Researcher: What is the target, and where does the binder sit on it?

Modeller: It is a bacterial RelE/ParE family toxin from a type II toxin-antitoxin system. The binder, a nanobody, sits on a largely helical surface bordered by loops and part of a strand. All structures and binding effects here are computed, not measured.

Researcher: These are the sequences, each numbered sequentially, with no antibody numbering scheme.

Target: MPVIPMTVLFFKTDSGSEPVKEWLKEFQPIDKKALGEDIRTVQIGWPLGMPLVRKMDTNLWEIRINISSGIARIFFTVDDNTMLLLHGFVKKSQSTPKPNLALAKQRLKQSRRS

Starting nanobody: EVQLVESGGGLVQPGGSLRLSCAASGFTISDHATSWVRQAPGKGLEWIGRINFFFSTIYNPSLKSLVTISRDNSKNTLYLQMNSLRAEDTATYYCATPLTNDHFTPLIMYWGQGTTVTVSS

A model of the two together, with the target as the first chain:
Amino acid sequence: MPVIPMTVLFFKTDSGSEPVKEWLKEFQPIDKKALGEDIRTVQIGWPLGMPLVRKMDTNLWEIRINISSGIARIFFTVDDNTMLLLHGFVKKSQSTPKPNLALAKQRLKQSRRS
Amino acid sequence: EVQLVESGGGLVQPGGSLRLSCAASGFTISDHATSWVRQAPGKGLEWIGRINFFFSTIYNPSLKSLVTISRDNSKNTLYLQMNSLRAEDTATYYCATPLTNDHFTPLIMYWGQGTTVTVSS
Repeated sequence: MPVIPMTVLFFKTDSGSEPVKEWLKEFQPIDKKALGEDIRTVQIGWPLGMPLVRKMDTNLWEIRINISSGIARIFFTVDDNTMLLLHGFVKKSQSTPKPNLALAKQRLKQSRRS
Repeated sequence: EVQLVESGGGLVQPGGSLRLSCAASGFTISDHATSWVRQAPGKGLEWIGRINFFFSTIYNPSLKSLVTISRDNSKNTLYLQMNSLRAEDTATYYCATPLTNDHFTPLIMYWGQGTTVTVSS
């Protein structure tokens, strides 16, 4: 029997904005399709590991998706049957991930206060 | 009507090989990322890999050396080649395709009925 897929949610700021959802809307159609389909691959196949998903810290994972402009990275957490998307960015060959990881950790901590 | 029909399963000896097929109808399989997944008896789903609309493949690293995914667009069919089969590869094998363009809200996933592979000496 197939397992019921997780529910995918977007991190919501105190003001009600959904930064990951807005970031995803900025991509060209071909890249949106690649991003959406691999988010869905994680949704249906969880738990997964490399090459698609890397564990970054306790309760924190990163999806790695090849797109036309580089490698998109989307931080997420899983609680019960919910996959919460916390932060996304595109890594270019010279980018450092420290500010992005810190933001994802901050949003994870904020999501656990509710 | 959208359908995915897996075939090619059966009983196979350890060390053997098997090629599974996933015939799609009601949509064009080359327009979507399609996954192979499996479920061993009493266990959860294990993702095997996917091929996307660019023919780009990604595999579960624990299975990468044992499997190859391919697609024949002229037959609207996805394939899973499995080699060096072991008892732990006994499972029901499914193909699954997301078919909505709403990439960021809950998707409709279409699943086949599955084809059963039994690896037994």

The starting nanobody is the parent sequence until a candidate beats it. What does Arg50Lys, in CDR2, do?

Modeller: It is predicted to diminish binding. The binder's Arg50 forms a salt bridge with target Asp38, whereas the lysine candidate has no reliable pose. Lysine keeps the positive charge, so arginine's reach or its broad guanidinium group may matter too.

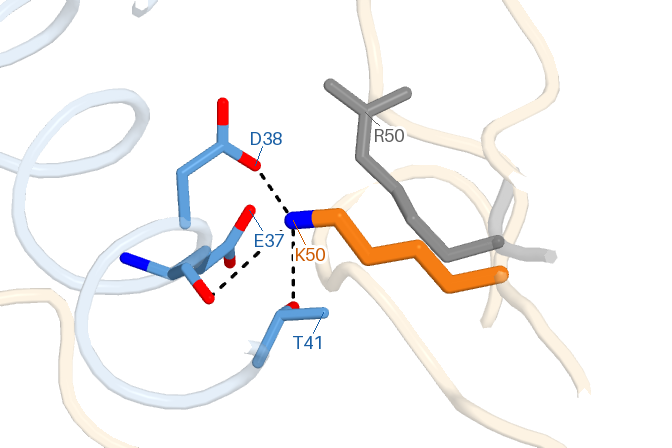
Arg50Lys, with the old side chain in gray, the new one in orange, and target Glu37, Asp38 and Thr41 in blue. In every panel, a dashed line is a polar contact in that particular model; the text follows the consensus of the predictions, so the two can differ.

Researcher: What about Asp31Gln, in CDR1?

Modeller: Predicted binding is about the same, so the parent sequence stays. Asp31 hydrogen-bonds to target Lys33 through its backbone, which glutamine could also do, although this candidate's placement is too uncertain to confirm it.

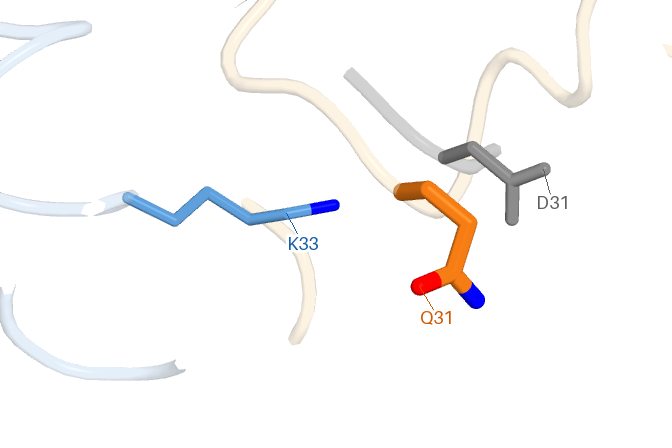
Asp31Gln beside target Lys33.

Researcher: How does Arg50Leu fare?

Modeller: It underperforms in silico. Leucine is hydrophobic and cannot replace the salt bridge to target Asp38. That loss is a likely cause, though the new contacts cannot be assigned with confidence.

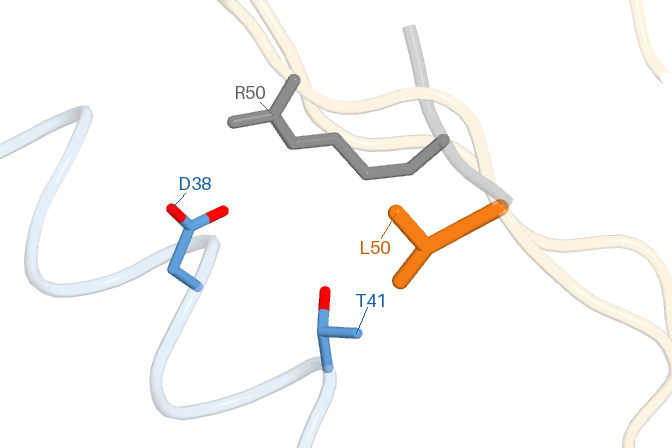
Arg50Leu with target Asp38 and Thr41.

Researcher: And Pro98Arg, in CDR3?

Modeller: Predicted binding is weaker. Pro98 only grazes target Glu37, and there is no dependable structure for the arginine candidate, so contacts explain little. Proline's rigid ring may help shape the loop.

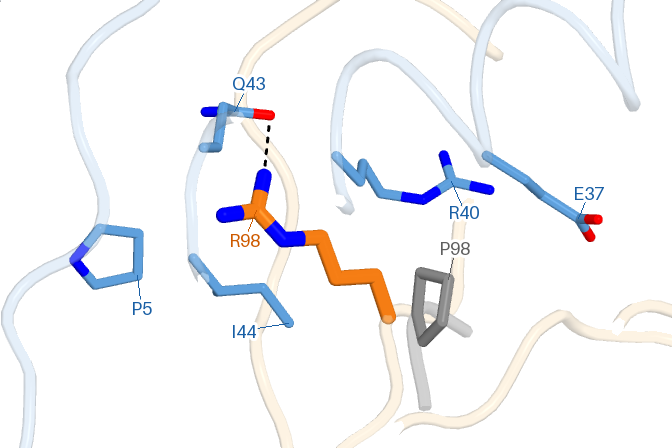
Pro98Arg among target Pro5, Glu37, Arg40, Gln43 and Ile44.

Researcher: Asp31Arg reverses a charge in CDR1. What happens?

Modeller: It comes out roughly level in silico and is not kept. Whether the backbone bond to target Lys33 survives is unclear. With acidic, neutral and basic residues performing alike, this side chain seems to matter little.

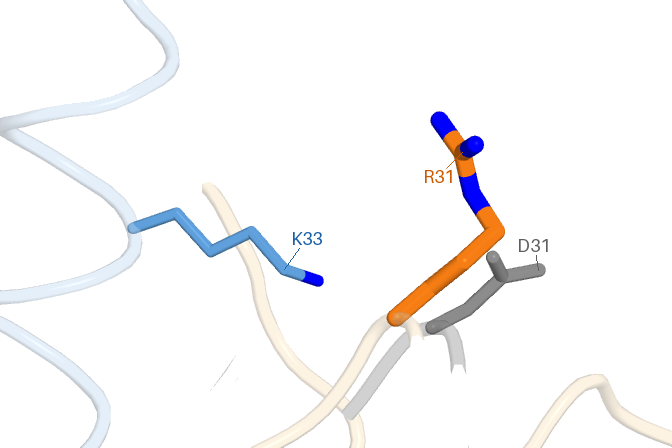
Asp31Arg near target Lys33.

Researcher: What does Ser35Lys do, at the end of CDR1?

Modeller: This mutation is predicted to diminish binding. Ser35 makes no lasting contact with the target, and the lysine candidate cannot be placed reliably. A long, charged side chain may not fit there, but that is conjecture.

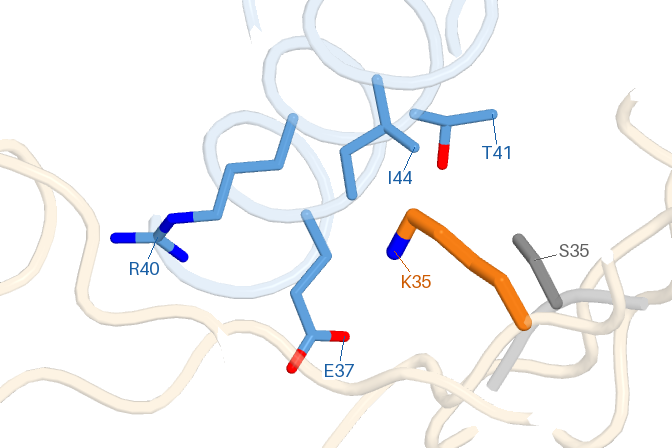
Ser35Lys with target Glu37, Arg40, Thr41 and Ile44.

Researcher: How about Thr100Asn, in CDR3?

Modeller: It outperforms in silico and becomes the parent sequence. Thr100 has no consistent partner, while the backbone of Asn100 hydrogen-bonds to target Arg40. The nanobody also shifts. Its Phe104 gains contact with target Lys21 and Lys25, and its Leu107 with target Pro5. In exchange, binder Ala33 loses its backbone bond to target Glu37, and binder Phe53 and Ile58 leave target Ile30 and Pro51, respectively. Asparagine allows backbone shapes that beta-branched threonine disfavors, which may let CDR3 settle against the helices.

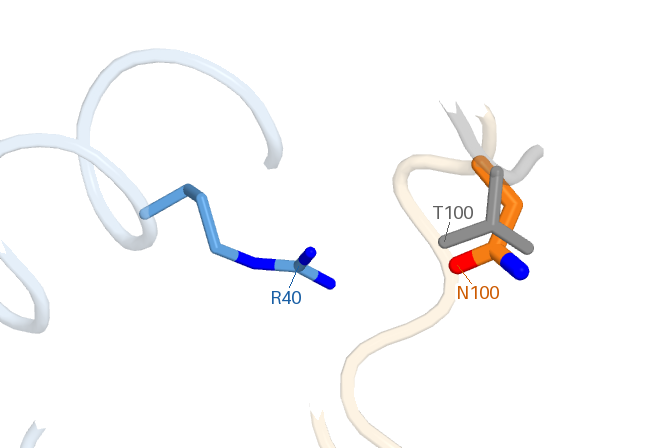
Thr100Asn beside target Arg40.

Researcher: On that parent sequence, what does Pro98Gln do?

Modeller: It underperforms in silico. Pro98 now rests against target Arg40. Glutamine keeps that contact and adds a hydrogen bond to it, while binder Phe53 regains target Ile30, so the contacts do not explain the result. Since arginine also loses here, proline's restraint on the backbone may be what counts.

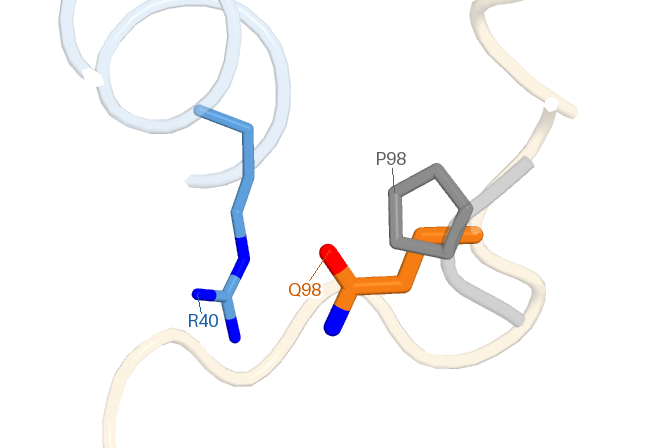
Pro98Gln next to target Arg40.

Researcher: And Ile58Thr, in CDR2?

Modeller: Predicted binding is much weaker. Ile58 lies against target Thr41 and Leu52, and the threonine candidate has no trustworthy pose. A smaller, more polar side chain probably covers this partly hydrophobic patch poorly.

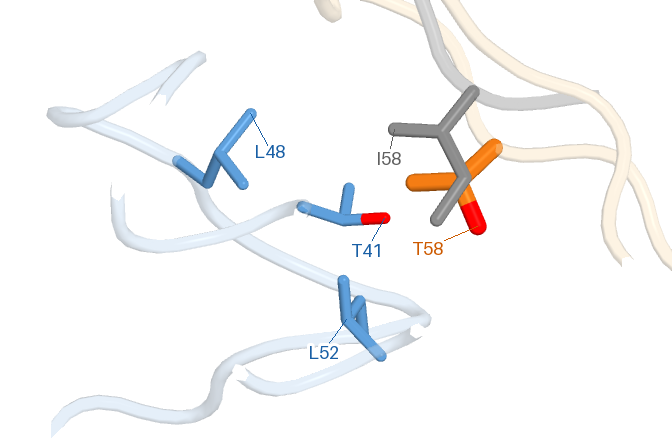
Ile58Thr with target Thr41, Leu48 and Leu52.

Researcher: What is the effect of Asn100Tyr?

Modeller: It is predicted to diminish binding sharply. Asn100 supplies a backbone bond to target Arg40, and with tyrosine the complex becomes uncertain. The bulky ring may prevent the loop shape that asparagine permits.

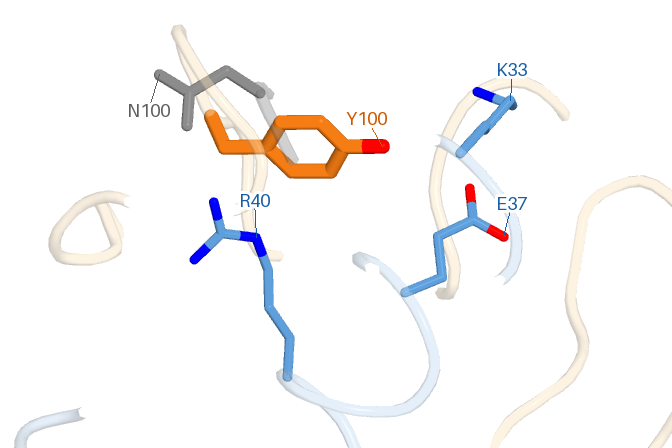
Asn100Tyr with target Lys33, Glu37 and Arg40.

Researcher: How does Arg50His compare with the parent sequence?

Modeller: It underperforms by a wide margin in silico. Here Arg50 both pairs with target Asp38 and hydrogen-bonds to target Thr41. The candidate's contacts are unresolved, but histidine, being shorter and mostly neutral, is unlikely to do both jobs.

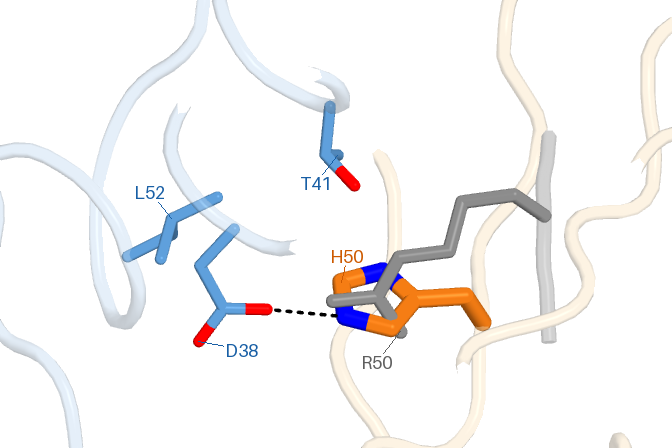
Arg50His near target Asp38, Thr41 and Leu52.

Researcher: What about Phe54Pro, also in CDR2?

Modeller: Predicted binding is weaker. Phe54 only brushes target Ile30, and proline holds no steady contact. The pose moves, so that binder Arg50 bonds to the backbone of target Glu37, binder Phe104 trades target Phe10 for Leu24, and binder Phe53 loses target Lys33. Proline may distort CDR2, with effects across the interface.

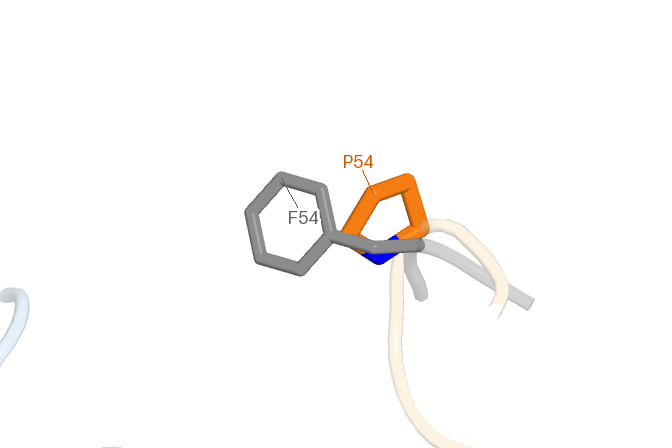
Phe54Pro, with the old binder laid onto the new pose and no target residue close enough to draw.

Researcher: And Arg50Tyr?

Modeller: Predicted binding is far weaker. The candidate has no convincing pose, and tyrosine's hydroxyl, though able to hydrogen-bond, offers no positive charge. Arginine's combined hold on target Asp38 and Thr41 appears hard to imitate.

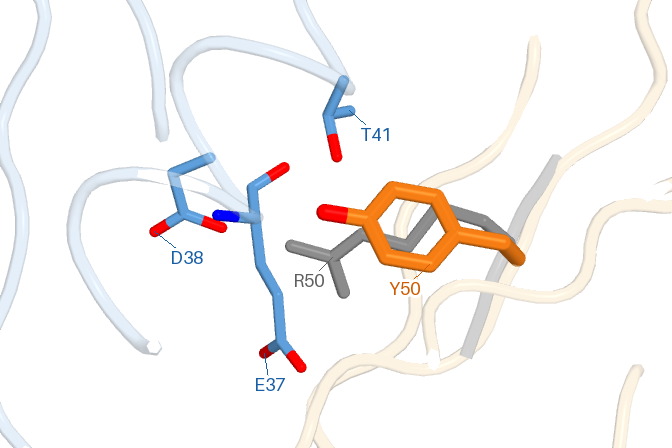
Arg50Tyr laid onto the earlier design's pose, with target Glu37, Asp38 and Thr41.

Researcher: What does His103Val do in CDR3?

Modeller: It is predicted to boost binding and is carried forward. His103 sits against target Gly36 and Ile39. Valine keeps both and adds target Arg40, while neighboring binder Phe104 gains target Leu24. Glycine leaves a shallow spot on a helix, and a compact hydrophobic side chain plausibly fits it better than a polar ring.

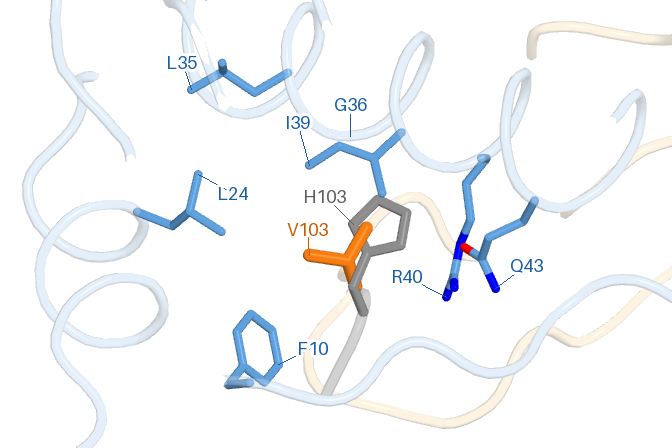
His103Val among target residues including Leu24, Gly36, Ile39 and Arg40.

Researcher: How does Asn101Ser fare in the same loop?

Modeller: Predicted binding is stronger, and the mutation joins the parent sequence. Asn101 merely skims target Lys33, Gly36, Glu37 and Arg40, whereas serine nestles against Lys33, Gly36 and Glu37. Binder Ala33 recovers its backbone bond to target Glu37, and binder Phe53 gains target Ala34 and Glu37, although binder Arg50 loses its hydrogen bond to target Thr41. The smaller residue may let the loops draw closer to the helix.

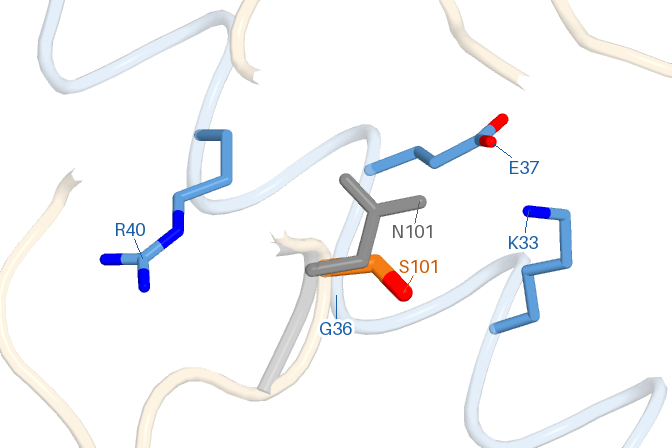
Asn101Ser with target Lys33, Gly36, Glu37 and Arg40.

Researcher: What about Leu107Asp, further along CDR3?

Modeller: It underperforms in silico. Leu107 packs against target Pro5 and Arg40. Aspartate keeps the Arg40 contact, forms a salt bridge with it and hydrogen-bonds to target Gln43, but gives up Pro5. Elsewhere, binder Ala96 gains target Ile44, while binder Leu45 and Val103 lose target Pro2 and Arg40, respectively. The new polar bonds may not repay the lost packing and the cost of stripping water from a charge.

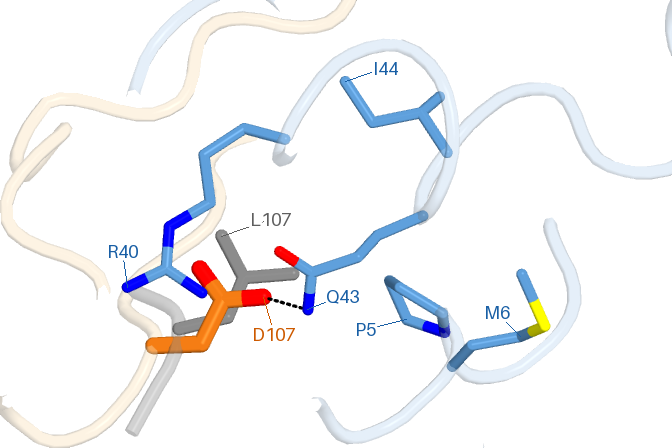
Leu107Asp among target Pro5, Met6, Arg40, Gln43 and Ile44.

Researcher: And Met109Val, near the end of CDR3?

Modeller: This candidate outperforms in silico and becomes the parent sequence. Met109 presses against target Pro5 and Ile44, which valine only just reaches, and binder Leu45 loses target Pro2. Reduced contact does not explain the gain. Perhaps a shorter, less flexible side chain suits the base of the loop.

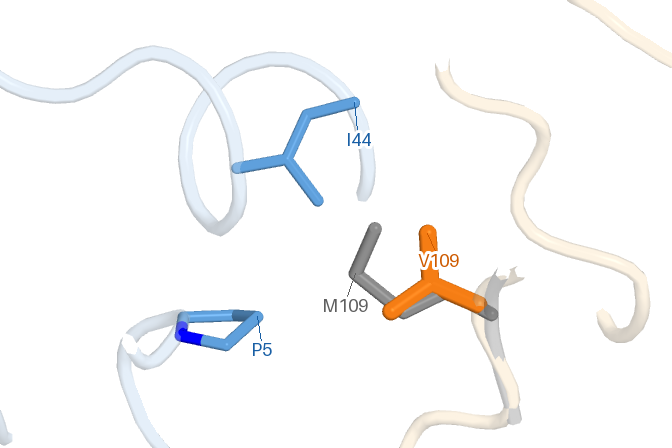
Met109Val beside target Pro5 and Ile44.

Researcher: What does Thr105Asp do in CDR3?

Modeller: Predicted binding is essentially unchanged, so threonine stays. Both residues hydrogen-bond to target Arg40 through the backbone, which probably explains the tolerance. The added negative charge forms no salt bridge in the model.

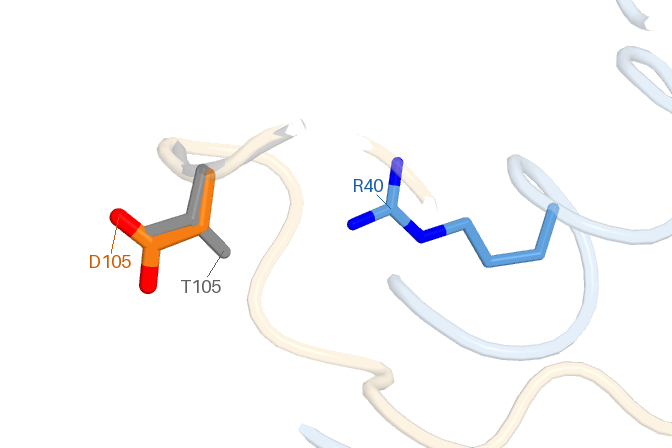
Thr105Asp near target Arg40.

Researcher: How about Val109Tyr?

Modeller: It is predicted to diminish binding. Valine lightly touches target Pro5 and Ile44. Tyrosine lies against Pro5, and binder Trp111 gains target Ile44, so closer contact again fails to track the outcome. Valine's advantage over both methionine and tyrosine suggests a preference for a compact residue.

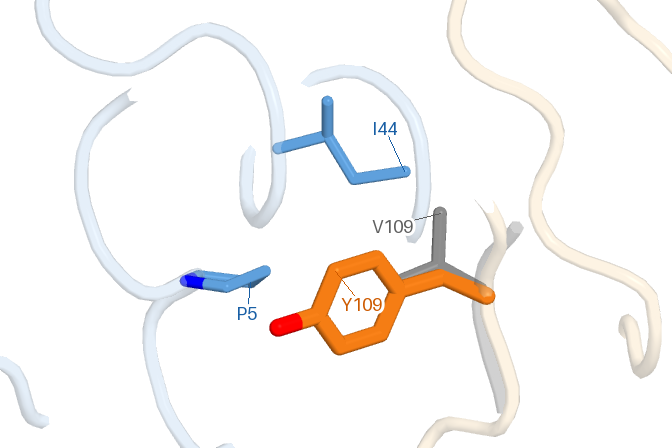
Val109Tyr beside target Pro5 and Ile44.

Researcher: Which design is best overall?

Modeller: The one carrying Thr100Asn/Asn101Ser/His103Val/Met109Val, all in CDR3. Its predicted binding is far stronger than the starting nanobody's, and its interface is modelled with confidence.

Final nanobody: EVQLVESGGGLVQPGGSLRLSCAASGFTISDHATSWVRQAPGKGLEWIGRINFFFSTIYNPSLKSLVTISRDNSKNTLYLQMNSLRAEDTATYYCATPLNSDVFTPLIVYWGQGTTVTVSS

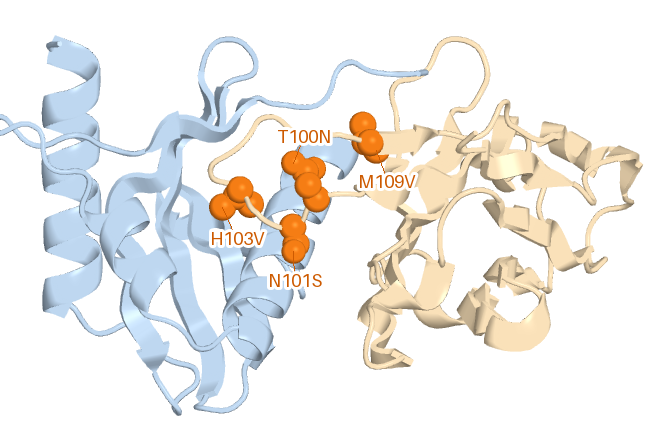
The whole final complex, with the target in pale blue, the binder in pale orange and the side chains that differ from the start as orange spheres.

Researcher: So what does this target want from a binder?

Modeller: The predictions favor a close fit along the target's helical stretch from Ile30 to Gly45. Target Asp38 is best served by arginine at binder position 50. Target Arg40 is held by backbone bonds from binder Asn100, Asp102 and Thr105, so loop shape, probably supported by binder Pro98, seems more useful there than added negative charge. Compact side chains are favored nearby on the binder: serine at 101 and valine at 103 and 109.

Hydrophobic contacts surround these polar anchors. Binder Ile58 covers target Pro51 and Leu52, and binder Leu107 covers target Pro5 and Arg40. Binder Trp47 meets target Thr41, Gly45 and Leu48, binder Phe53 lies along the start of the helix, and binder Phe104 reaches target Phe10 and Leu24, though no candidate tests those aromatic residues.

On the binder, the predictions argue against replacing Arg50 or Pro98, putting polar residues at 58 or 107, and introducing lysine at 35, proline at 54 or tyrosine at 100 or 109. Positions 31 and 105, which bond through the backbone, tolerate the mutations tried but gain nothing from them.